Changing an antibody Fv against ubiquitin from Sulfolobaceae

The target, ubiquitin from Sulfolobaceae: MVEVRFKGPLSQFFGASVSVQDCGEVSELLAKLDKGGTLTKEGKIRPGLLVLINGKDWRLHLGPVGLTDIVEVIPVNHGG

The starting Fv, with heavy (HC) and light (LC) chains each numbered sequentially: VH: QVQLVQSGAELKKPGSSVKVSCKASGYSLTEYAMNWVKQAPGQGLEWIGRIDLQYNEIHYNQDFKDKATLTVDKSTNTAYMELSSLRSEDTAVYYCARYGLNGKADWGQGTLVTVSS VL: DIQMTQSPSTLSASVGDRVTITCKASENDFLLLSWYQQKPGKAPKLLIYGDDNLQTGVPSRFSGSGSGTDFTLTISSLQPDDFATYYCGQSIWTPHTFGQGTKVEVK

Folding the sequences together gives this model.
Amino acid sequence: MVEVRFKGPLSQFFGASVSVQDCGEVSELLAKLDKGGTLTKEGKIRPGLLVLINGKDWRLHLGPVGLTDIVEVIPVNHGG
Amino acid sequence: QVQLVQSGAELKKPGSSVKVSCKASGYSLTEYAMNWVKQAPGQGLEWIGRIDLQYNEIHYNQDFKDKATLTVDKSTNTAYMELSSLRSEDTAVYYCARYGLNGKADWGQGTLVTVSS
Amino acid sequence: DIQMTQSPSTLSASVGDRVTITCKASENDFLLLSWYQQKPGKAPKLLIYGDDNLQTGVPSRFSGSGSGTDFTLTISSLQPDDFATYYCGQSIWTPHTFGQGTKVEVK
């Protein structure tokens, strides 16, 4: 099961953690979990979300997300 | 379909309190936070706070922390906002609103509270 | 706190005009903006959510766009029904905040 962890205000909307059996590109995984275009737009991860796979930026991950991977979705807050 | 129906207008004297109700239908208040918004005459929108039963949290705008108290009656699916120690600057229309993170929202029709000596 | 600054405060326009209202966030945070229309004595009516999603039943002449700190509501061809006050708002971070409003009135 791929574990997807939502941080900050996202956790109160999606839950703190969701387990998914589906493997694939992280952007497609988030689009499937999405509610009302909160995470993605036109299949792309929205600007201002930091998405980590096993602690690294998702764009550095080689290949699709595997069943043992941990995905973290973090909304950026600059401490306004 | 989501519908929020608020209690009727109130005329109050300074120093008293008022409790505004917001009955939700089409969803459960245990699944979505309820927000309250103030609009003084001729003014913009000011968030008062939200009550989130799913996470047992109540968040207040600091300006309303000592003014407003938010509650929910689960058995009637009704949210309440009580305003204490009413003053003339509390005269406003008060809205309940449900909105998610993406900003999709449903609003009650508003409740006018008038504070007059 | 994230402040939302709308401009202009008042806009005079004629039927058929293209109207653009801007909303600027005080921080470059993750934000999803809503746009509301309000007429006197009525509750705010949602037009746009998630920056650019048109609410069901809202005419397609309304559109939203933006990125970072700068967001816009556009009315492609103003109709008589569109004279109203408009607000932007964000509900990602507490306290939730609204722009101060833009009144669109008859030229």

All structures and changes in binding described here were predicted, not measured.

1. LC Asn28Arg + Phe30Tyr + Leu32Ile, made on the starting design, ranked worse. In CDR-L1, LC Phe30 had rested against the target's Arg46, Gly48, Leu49 and Pro75, with a backbone-to-backbone hydrogen bond to Val76. Tyrosine kept the packing and reached Leu10 and the Thr38 backbone, but lost the Val76 bond. LC positions 28 and 29 also lost bonds to the target's His78 backbone, while LC Ile32 kept leucine's partners. The loop may have loosened its hold on the target's tail, though no single change can be blamed.

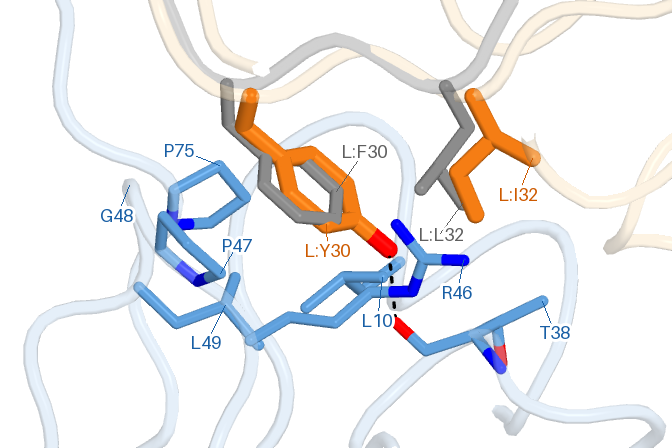
LC Phe30Tyr and Leu32Ile near target Thr38, Arg46 and Pro75, with old side chains gray, new ones orange and target residues blue. Here and below, any dashes link polar atoms that lie close in one sampled model; some don't hold up in repeat predictions, and the text doesn't count them.

2. LC Glu27Asp + Asp29Asn + Phe30Trp underperformed the starting design by a wide margin in silico. LC Asp27 moved against the target's His78, but LC Asn29 lacked aspartate's hydrogen bonds to the Asn77 and His78 side chains. LC Trp30 kept the Val76 bond and reached Leu10 and Thr38, yet left Arg46, as did LC Leu32 and Gly50. The larger ring may have disturbed the fit around that arginine.

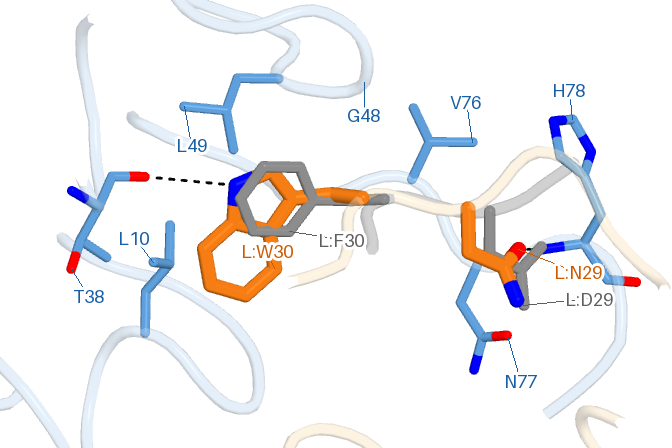
LC Phe30Trp and Asp29Asn with target Leu10, Thr38, Leu49 and Val76 to His78.

3. LC Leu32Ile alone was expected to enhance affinity, and it became the best design so far. Both side chains lay against the target's Thr38 and Arg46. The gains appeared in CDR-H3, where HC Leu101 now touched the target's Thr38 and HC Asn102 its Gly36. Isoleucine branches closer to the backbone than leucine, a shape that perhaps let the neighboring loop settle nearer the target.

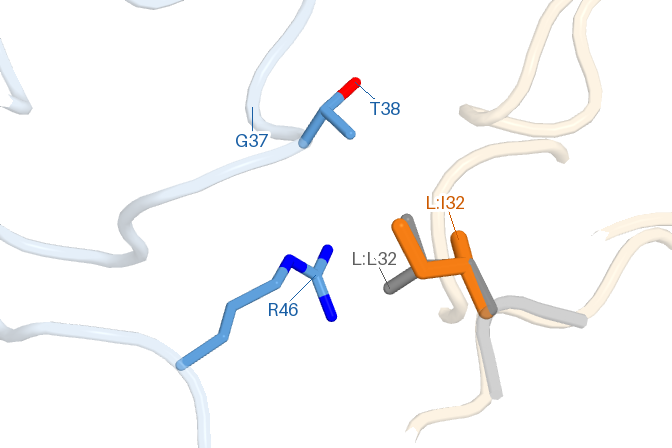
LC Leu32Ile beside target Gly37, Thr38 and Arg46.

4. LC Asp29Ser was predicted to be harmless, with no clear gain, and was not kept. Serine gave up aspartate's packing against the target's Asn77 and its bond to the His78 side chain, but still hydrogen-bonded to Asn77 and the His78 backbone. A small hydroxyl appeared to serve as well as a negative charge.

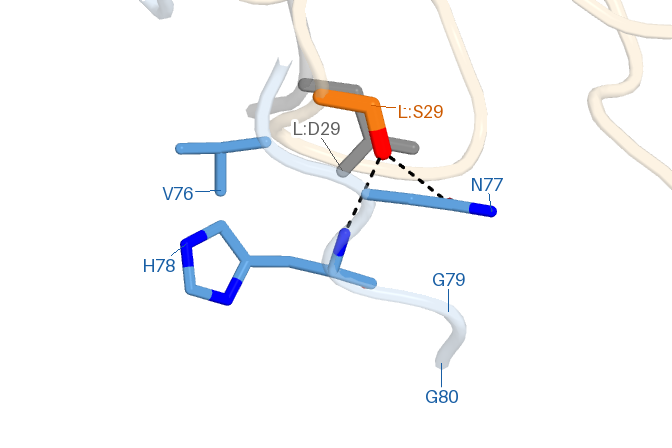
LC Asp29Ser beside the target's tail, Val76 to Gly80.

5. HC Asn102Leu + LC Ile32Asp + LC Ile92Ser ranked far worse. The complex could not be modelled reliably, so only the old contacts offer clues. Leucine has no side-chain group to replace HC Asn102's hydrogen bond to the target's Gly36 backbone, and aspartate put a charge where LC Ile32 had offered a nonpolar surface to Thr38 and Arg46. LC Ile92, in CDR-L3, had only grazed the target's Pro9.

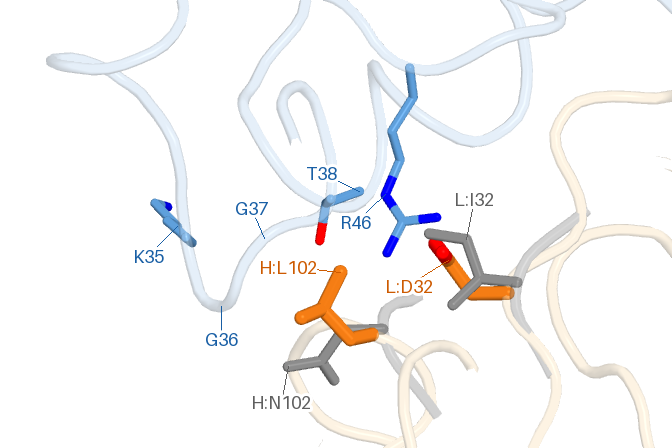
HC Asn102Leu and LC Ile32Asp laid onto the earlier design's pose, near target Lys35 to Thr38 and Arg46.

6. HC Asp52Tyr + HC Asn102Gln + LC Trp93Ser was expected to hurt badly, and its placement on the target was uncertain. LC Trp93 had covered the target's Pro9, Pro75, Val76 and Asn77. Aromatic rings pack well against proline, and serine offers little of that surface, making this a plausible culprit. However, the variant also lengthened the HC side chain bonded to the target's Gly36 and put a bulky ring in CDR-H2 near its Gln12.

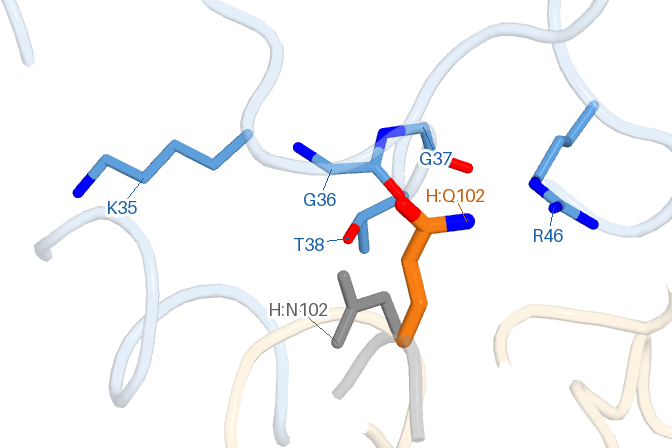
HC Asn102Gln laid onto the earlier design's pose, near target Lys35 to Thr38 and Arg46.

7. HC Glu57His + LC Asp29Leu + LC Ile92Glu fell far behind the best design so far in silico, again without a trustworthy pose. HC Glu57 had hydrogen-bonded to the target's Gln12, and LC Asp29 to its Asn77 and His78. A leucine side chain cannot make such bonds, and LC Glu92 brought a charge near the target's nonpolar Pro9. Any of these could have contributed.

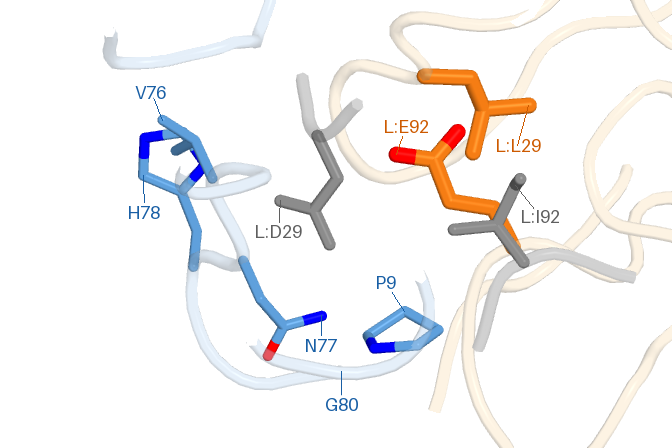
LC Asp29Leu and Ile92Glu laid onto the earlier design's pose, with target Pro9 and Val76 to His78.

8. HC Leu101Gln + LC Asn28Asp + LC Leu31Gln + LC Ile92Val was expected to reduce affinity. HC Leu101 had nestled among the target's Leu10, Phe13 and Thr38. Glutamine kept Phe13 but traded the others for Phe14 and a bond to the Gly36 backbone. LC positions 28 and 31 kept their contacts, while LC Asp29 lost its bond to the target's Asn77. New contacts from LC Val92 and HC Asn102 did not compensate, possibly because a polar amide suits the hydrophobic patch poorly.

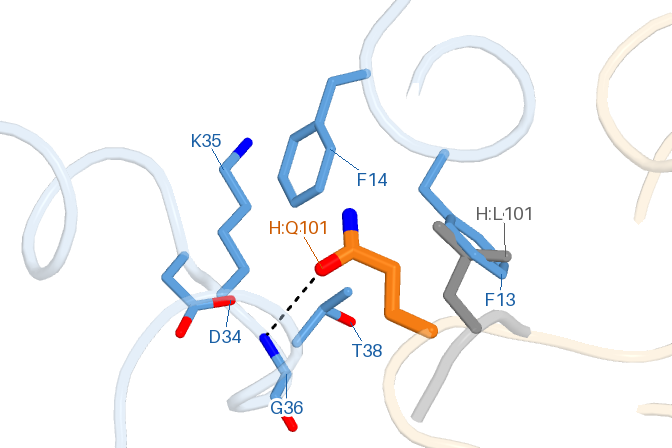
HC Leu101Gln, with the old binder laid onto the new pose, near target Phe13, Phe14, Gly36 and Thr38.

9. HC Tyr55Lys + HC Gly100Leu + LC Ile32Pro ranked worse. HC Lys55 leaned against the target's Gln12 as tyrosine had, though the surrounding hydrogen bonds changed partners, and HC position 100 still only skimmed Phe13. LC Pro32 kept the target's Arg46 but lost Thr38, and HC Asn102 left Gly36. Weaker contact with that target loop may explain the drop.

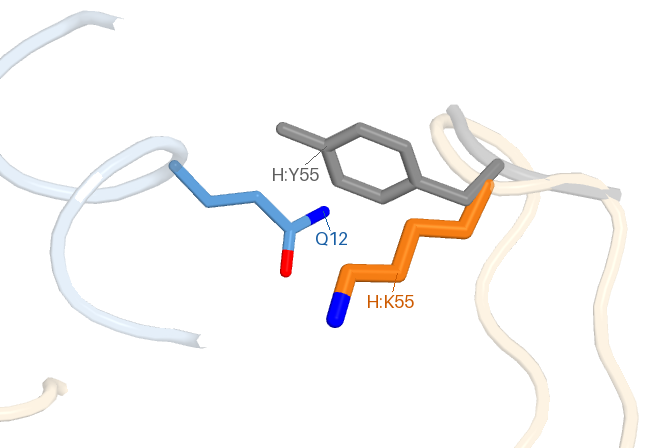
HC Tyr55Lys beside target Gln12, with the old binder laid onto the new pose.

10. HC Leu101Trp was predicted to be very harmful. Where leucine had touched the target's Leu10, Phe13 and Thr38, tryptophan kept only Phe13 and reached toward Lys35. As the sole change, it showed that hydrophobicity was not enough here: the broad, rigid ring was probably too large for the space leucine filled.

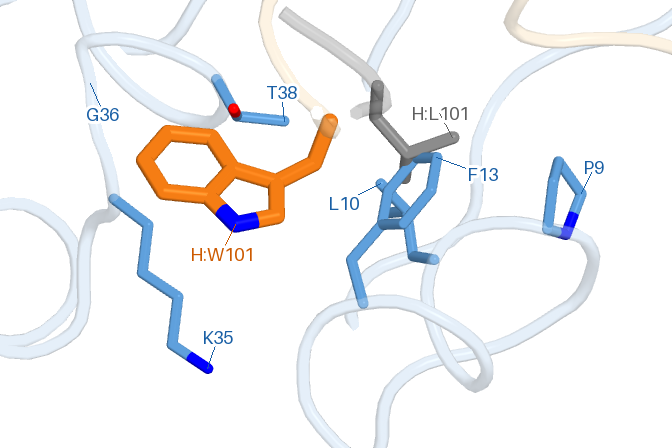
HC Leu101Trp with target Pro9, Leu10, Phe13, Lys35, Gly36 and Thr38.

11. HC Gln54Lys + HC Tyr99Leu + HC Asn102Asp + LC Asn53Lys outperformed the best design so far in silico and replaced it. HC Asp102 lost asparagine's bond to the target's Gly36 backbone but stayed against that residue and added Phe13. HC Tyr55 gained a bond to the target's Gln12 backbone, and LC Phe30 reached Leu10. HC positions 54 and 99 had no lasting target contact before or after, while LC Lys53 sat near the like-charged Arg46. A closer fit along the target's helix may have helped, but the credit cannot be divided.

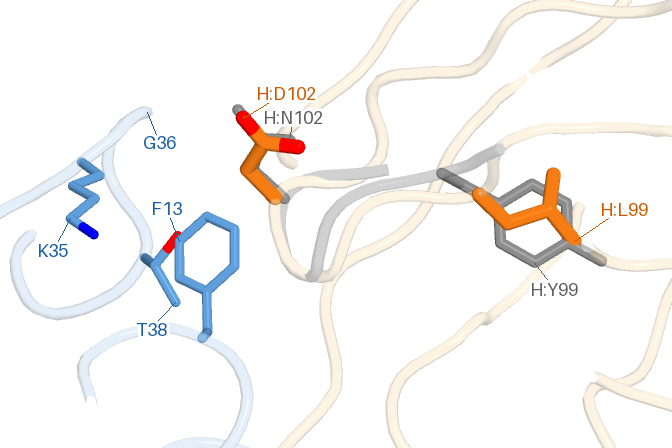
HC Asn102Asp and Tyr99Leu with target Phe13, Lys35, Gly36 and Thr38.

12. LC Asp29Ser, made on this new background, ranked about the same and was not retained. Serine again held the target's Asn77 and His78 backbone while making less contact with the tail overall. LC Asp52 also lost its salt bridge to the target's Lys41 without an evident net cost.

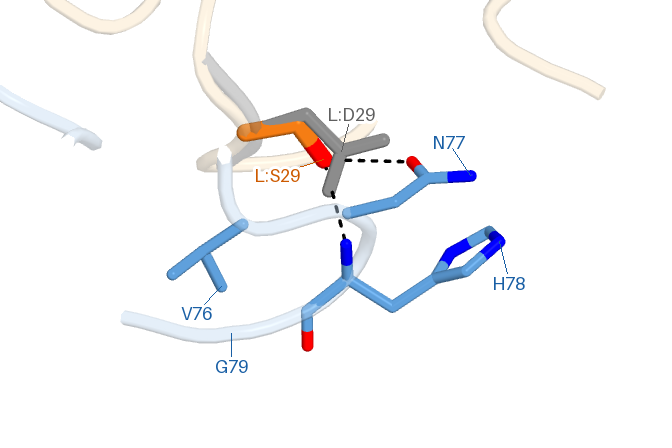
LC Asp29Ser next to target Val76 to Gly79.

13. LC Lys53Ala was expected neither to help nor to hurt, so lysine stayed. Alanine removed the positive charge in CDR-L2 near the target's Arg46 and made no stable contact itself. The flat result suggested that any repulsion was mild, and that this lysine had contributed little to the gain in variant 11.

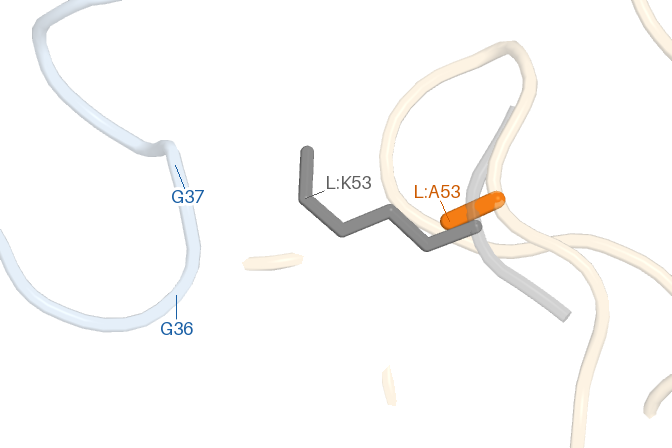
LC Lys53Ala near target Gly36 and Gly37.

14. HC Leu101Met + LC Phe30Gln + LC Ile32Gln underperformed severely in silico and gave no dependable model of the complex. The original side chains had together covered the target's Pro9, Leu10, Phe13, Thr38, Arg46, Gly48, Leu49 and Pro75. Swapping them for a flexible methionine and polar glutamines probably dismantled much of the hydrophobic center of the interface.

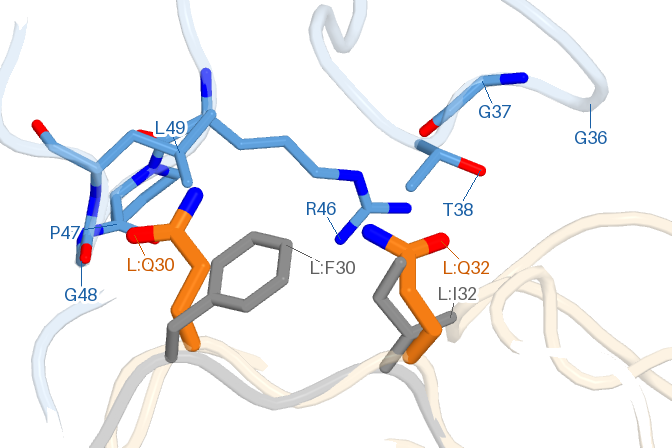
LC Phe30Gln and Ile32Gln laid onto the earlier design's pose, near target Gly36 to Thr38 and Arg46 to Leu49.

15. HC Tyr55Lys + LC Ile32Leu + LC Lys53Asn + LC Thr94Pro was predicted to be harmful. HC Lys55 still touched the target's Gln12, but both it and HC Glu57 lacked the earlier hydrogen bonds there. LC positions 53 and 94 made little or no contact. LC Leu32 kept isoleucine's partners, yet CDR-H3 lost its packing against the target's Thr38 and Gly36. This mirrored variant 3 and was consistent with an indirect benefit from isoleucine.

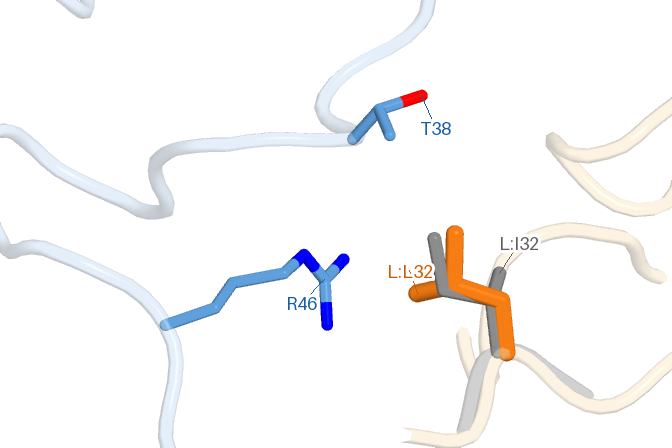
LC Ile32Leu beside target Thr38 and Arg46.

16. LC Asp29Tyr ranked worse. The ring lay against the target's Asn77 and His78, and the bond to the His78 backbone survived, but the bonds to their side chains disappeared. Since serine had been tolerated and had kept the Asn77 bond, a short polar group reaching Asn77 seemed more useful than added bulk.

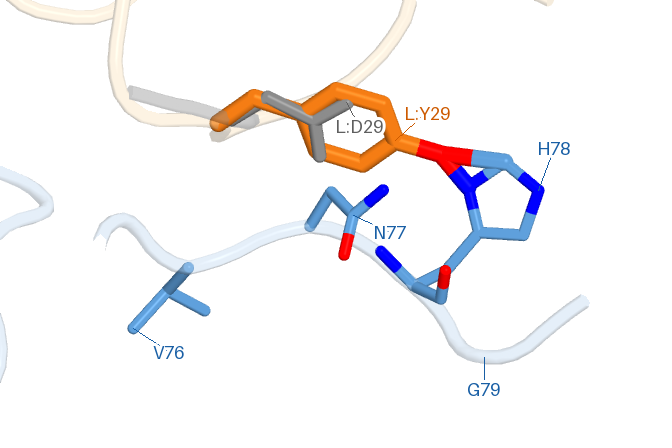
LC Asp29Tyr alongside target Val76 to Gly79.

17. LC Glu27Asn + Asp29Ser + Ile92Val was expected to enhance affinity and was kept. LC Asn27 settled against the target's His78, which glutamate had only brushed, and LC Ser29 made its familiar bonds. LC Val92 remained at the fringe of the target's Pro9. LC Leu31 gained a backbone bond to the target's Arg46, and LC Lys53 no longer crowded that charge. Serine alone had been neutral, so the gain presumably came from the other changes or the combination.

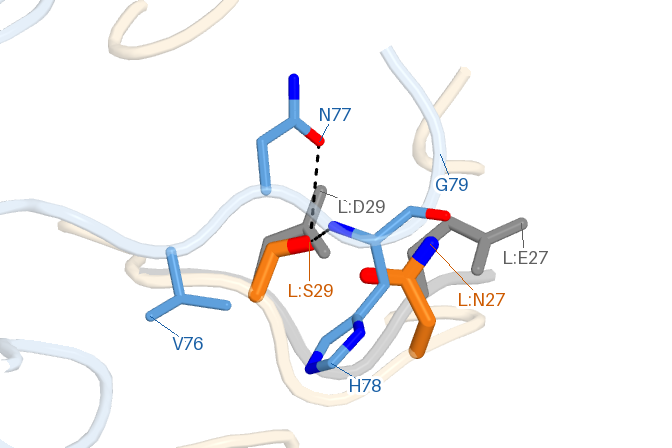
LC Asp29Ser and Glu27Asn with target Val76 to Gly79.

Variant 17 was the best design overall, ranking far better than the start with a confidently predicted interface. It carried HC Gln54Lys + Tyr99Leu + Asn102Asp and LC Glu27Asn + Asp29Ser + Leu32Ile + Asn53Lys + Ile92Val.

The final sequence: VH: QVQLVQSGAELKKPGSSVKVSCKASGYSLTEYAMNWVKQAPGQGLEWIGRIDLKYNEIHYNQDFKDKATLTVDKSTNTAYMELSSLRSEDTAVYYCARLGLDGKADWGQGTLVTVSS VL: DIQMTQSPSTLSASVGDRVTITCKASNNSFLILSWYQQKPGKAPKLLIYGDDKLQTGVPSRFSGSGSGTDFTLTISSLQPDDFATYYCGQSVWTPHTFGQGTKVEVK

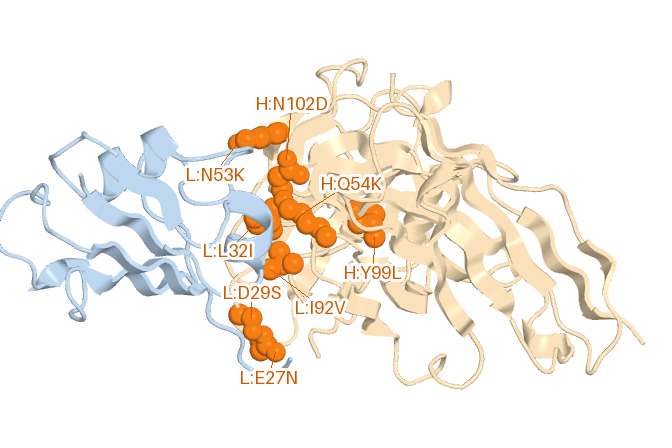
The final complex, with the target pale blue, the binder pale orange and side chains that differ from the start as orange spheres.

Against this target, the predictions favored a closely fitted hydrophobic center: leucine at HC 101 against the target's Pro9, Leu10 and Phe13, and isoleucine at LC 32 against its Thr38 and Arg46. They also favored keeping LC Phe30 against the target's Gly48, Leu49 and Pro75, and LC Trp93 over its Pro9 and Pro75, though these aromatics were only changed alongside other residues.

Around that center, the predictions favored polar partners. LC 29 suited a small side chain, serine or aspartate, able to hydrogen-bond to the target's Asn77. In the final model, LC Asn27 and Asn28 met the target's His78, and HC Tyr55 and Glu57 held its Gln12. LC Asp51 and Asp52, never varied, balanced the target's positive Lys41 and Arg46.

The predictions argued most directly against large rings at HC 101 and LC 29. With less certainty, because those changes came in groups, they also disfavored enlarging LC Phe30 or putting polar side chains into the hydrophobic center.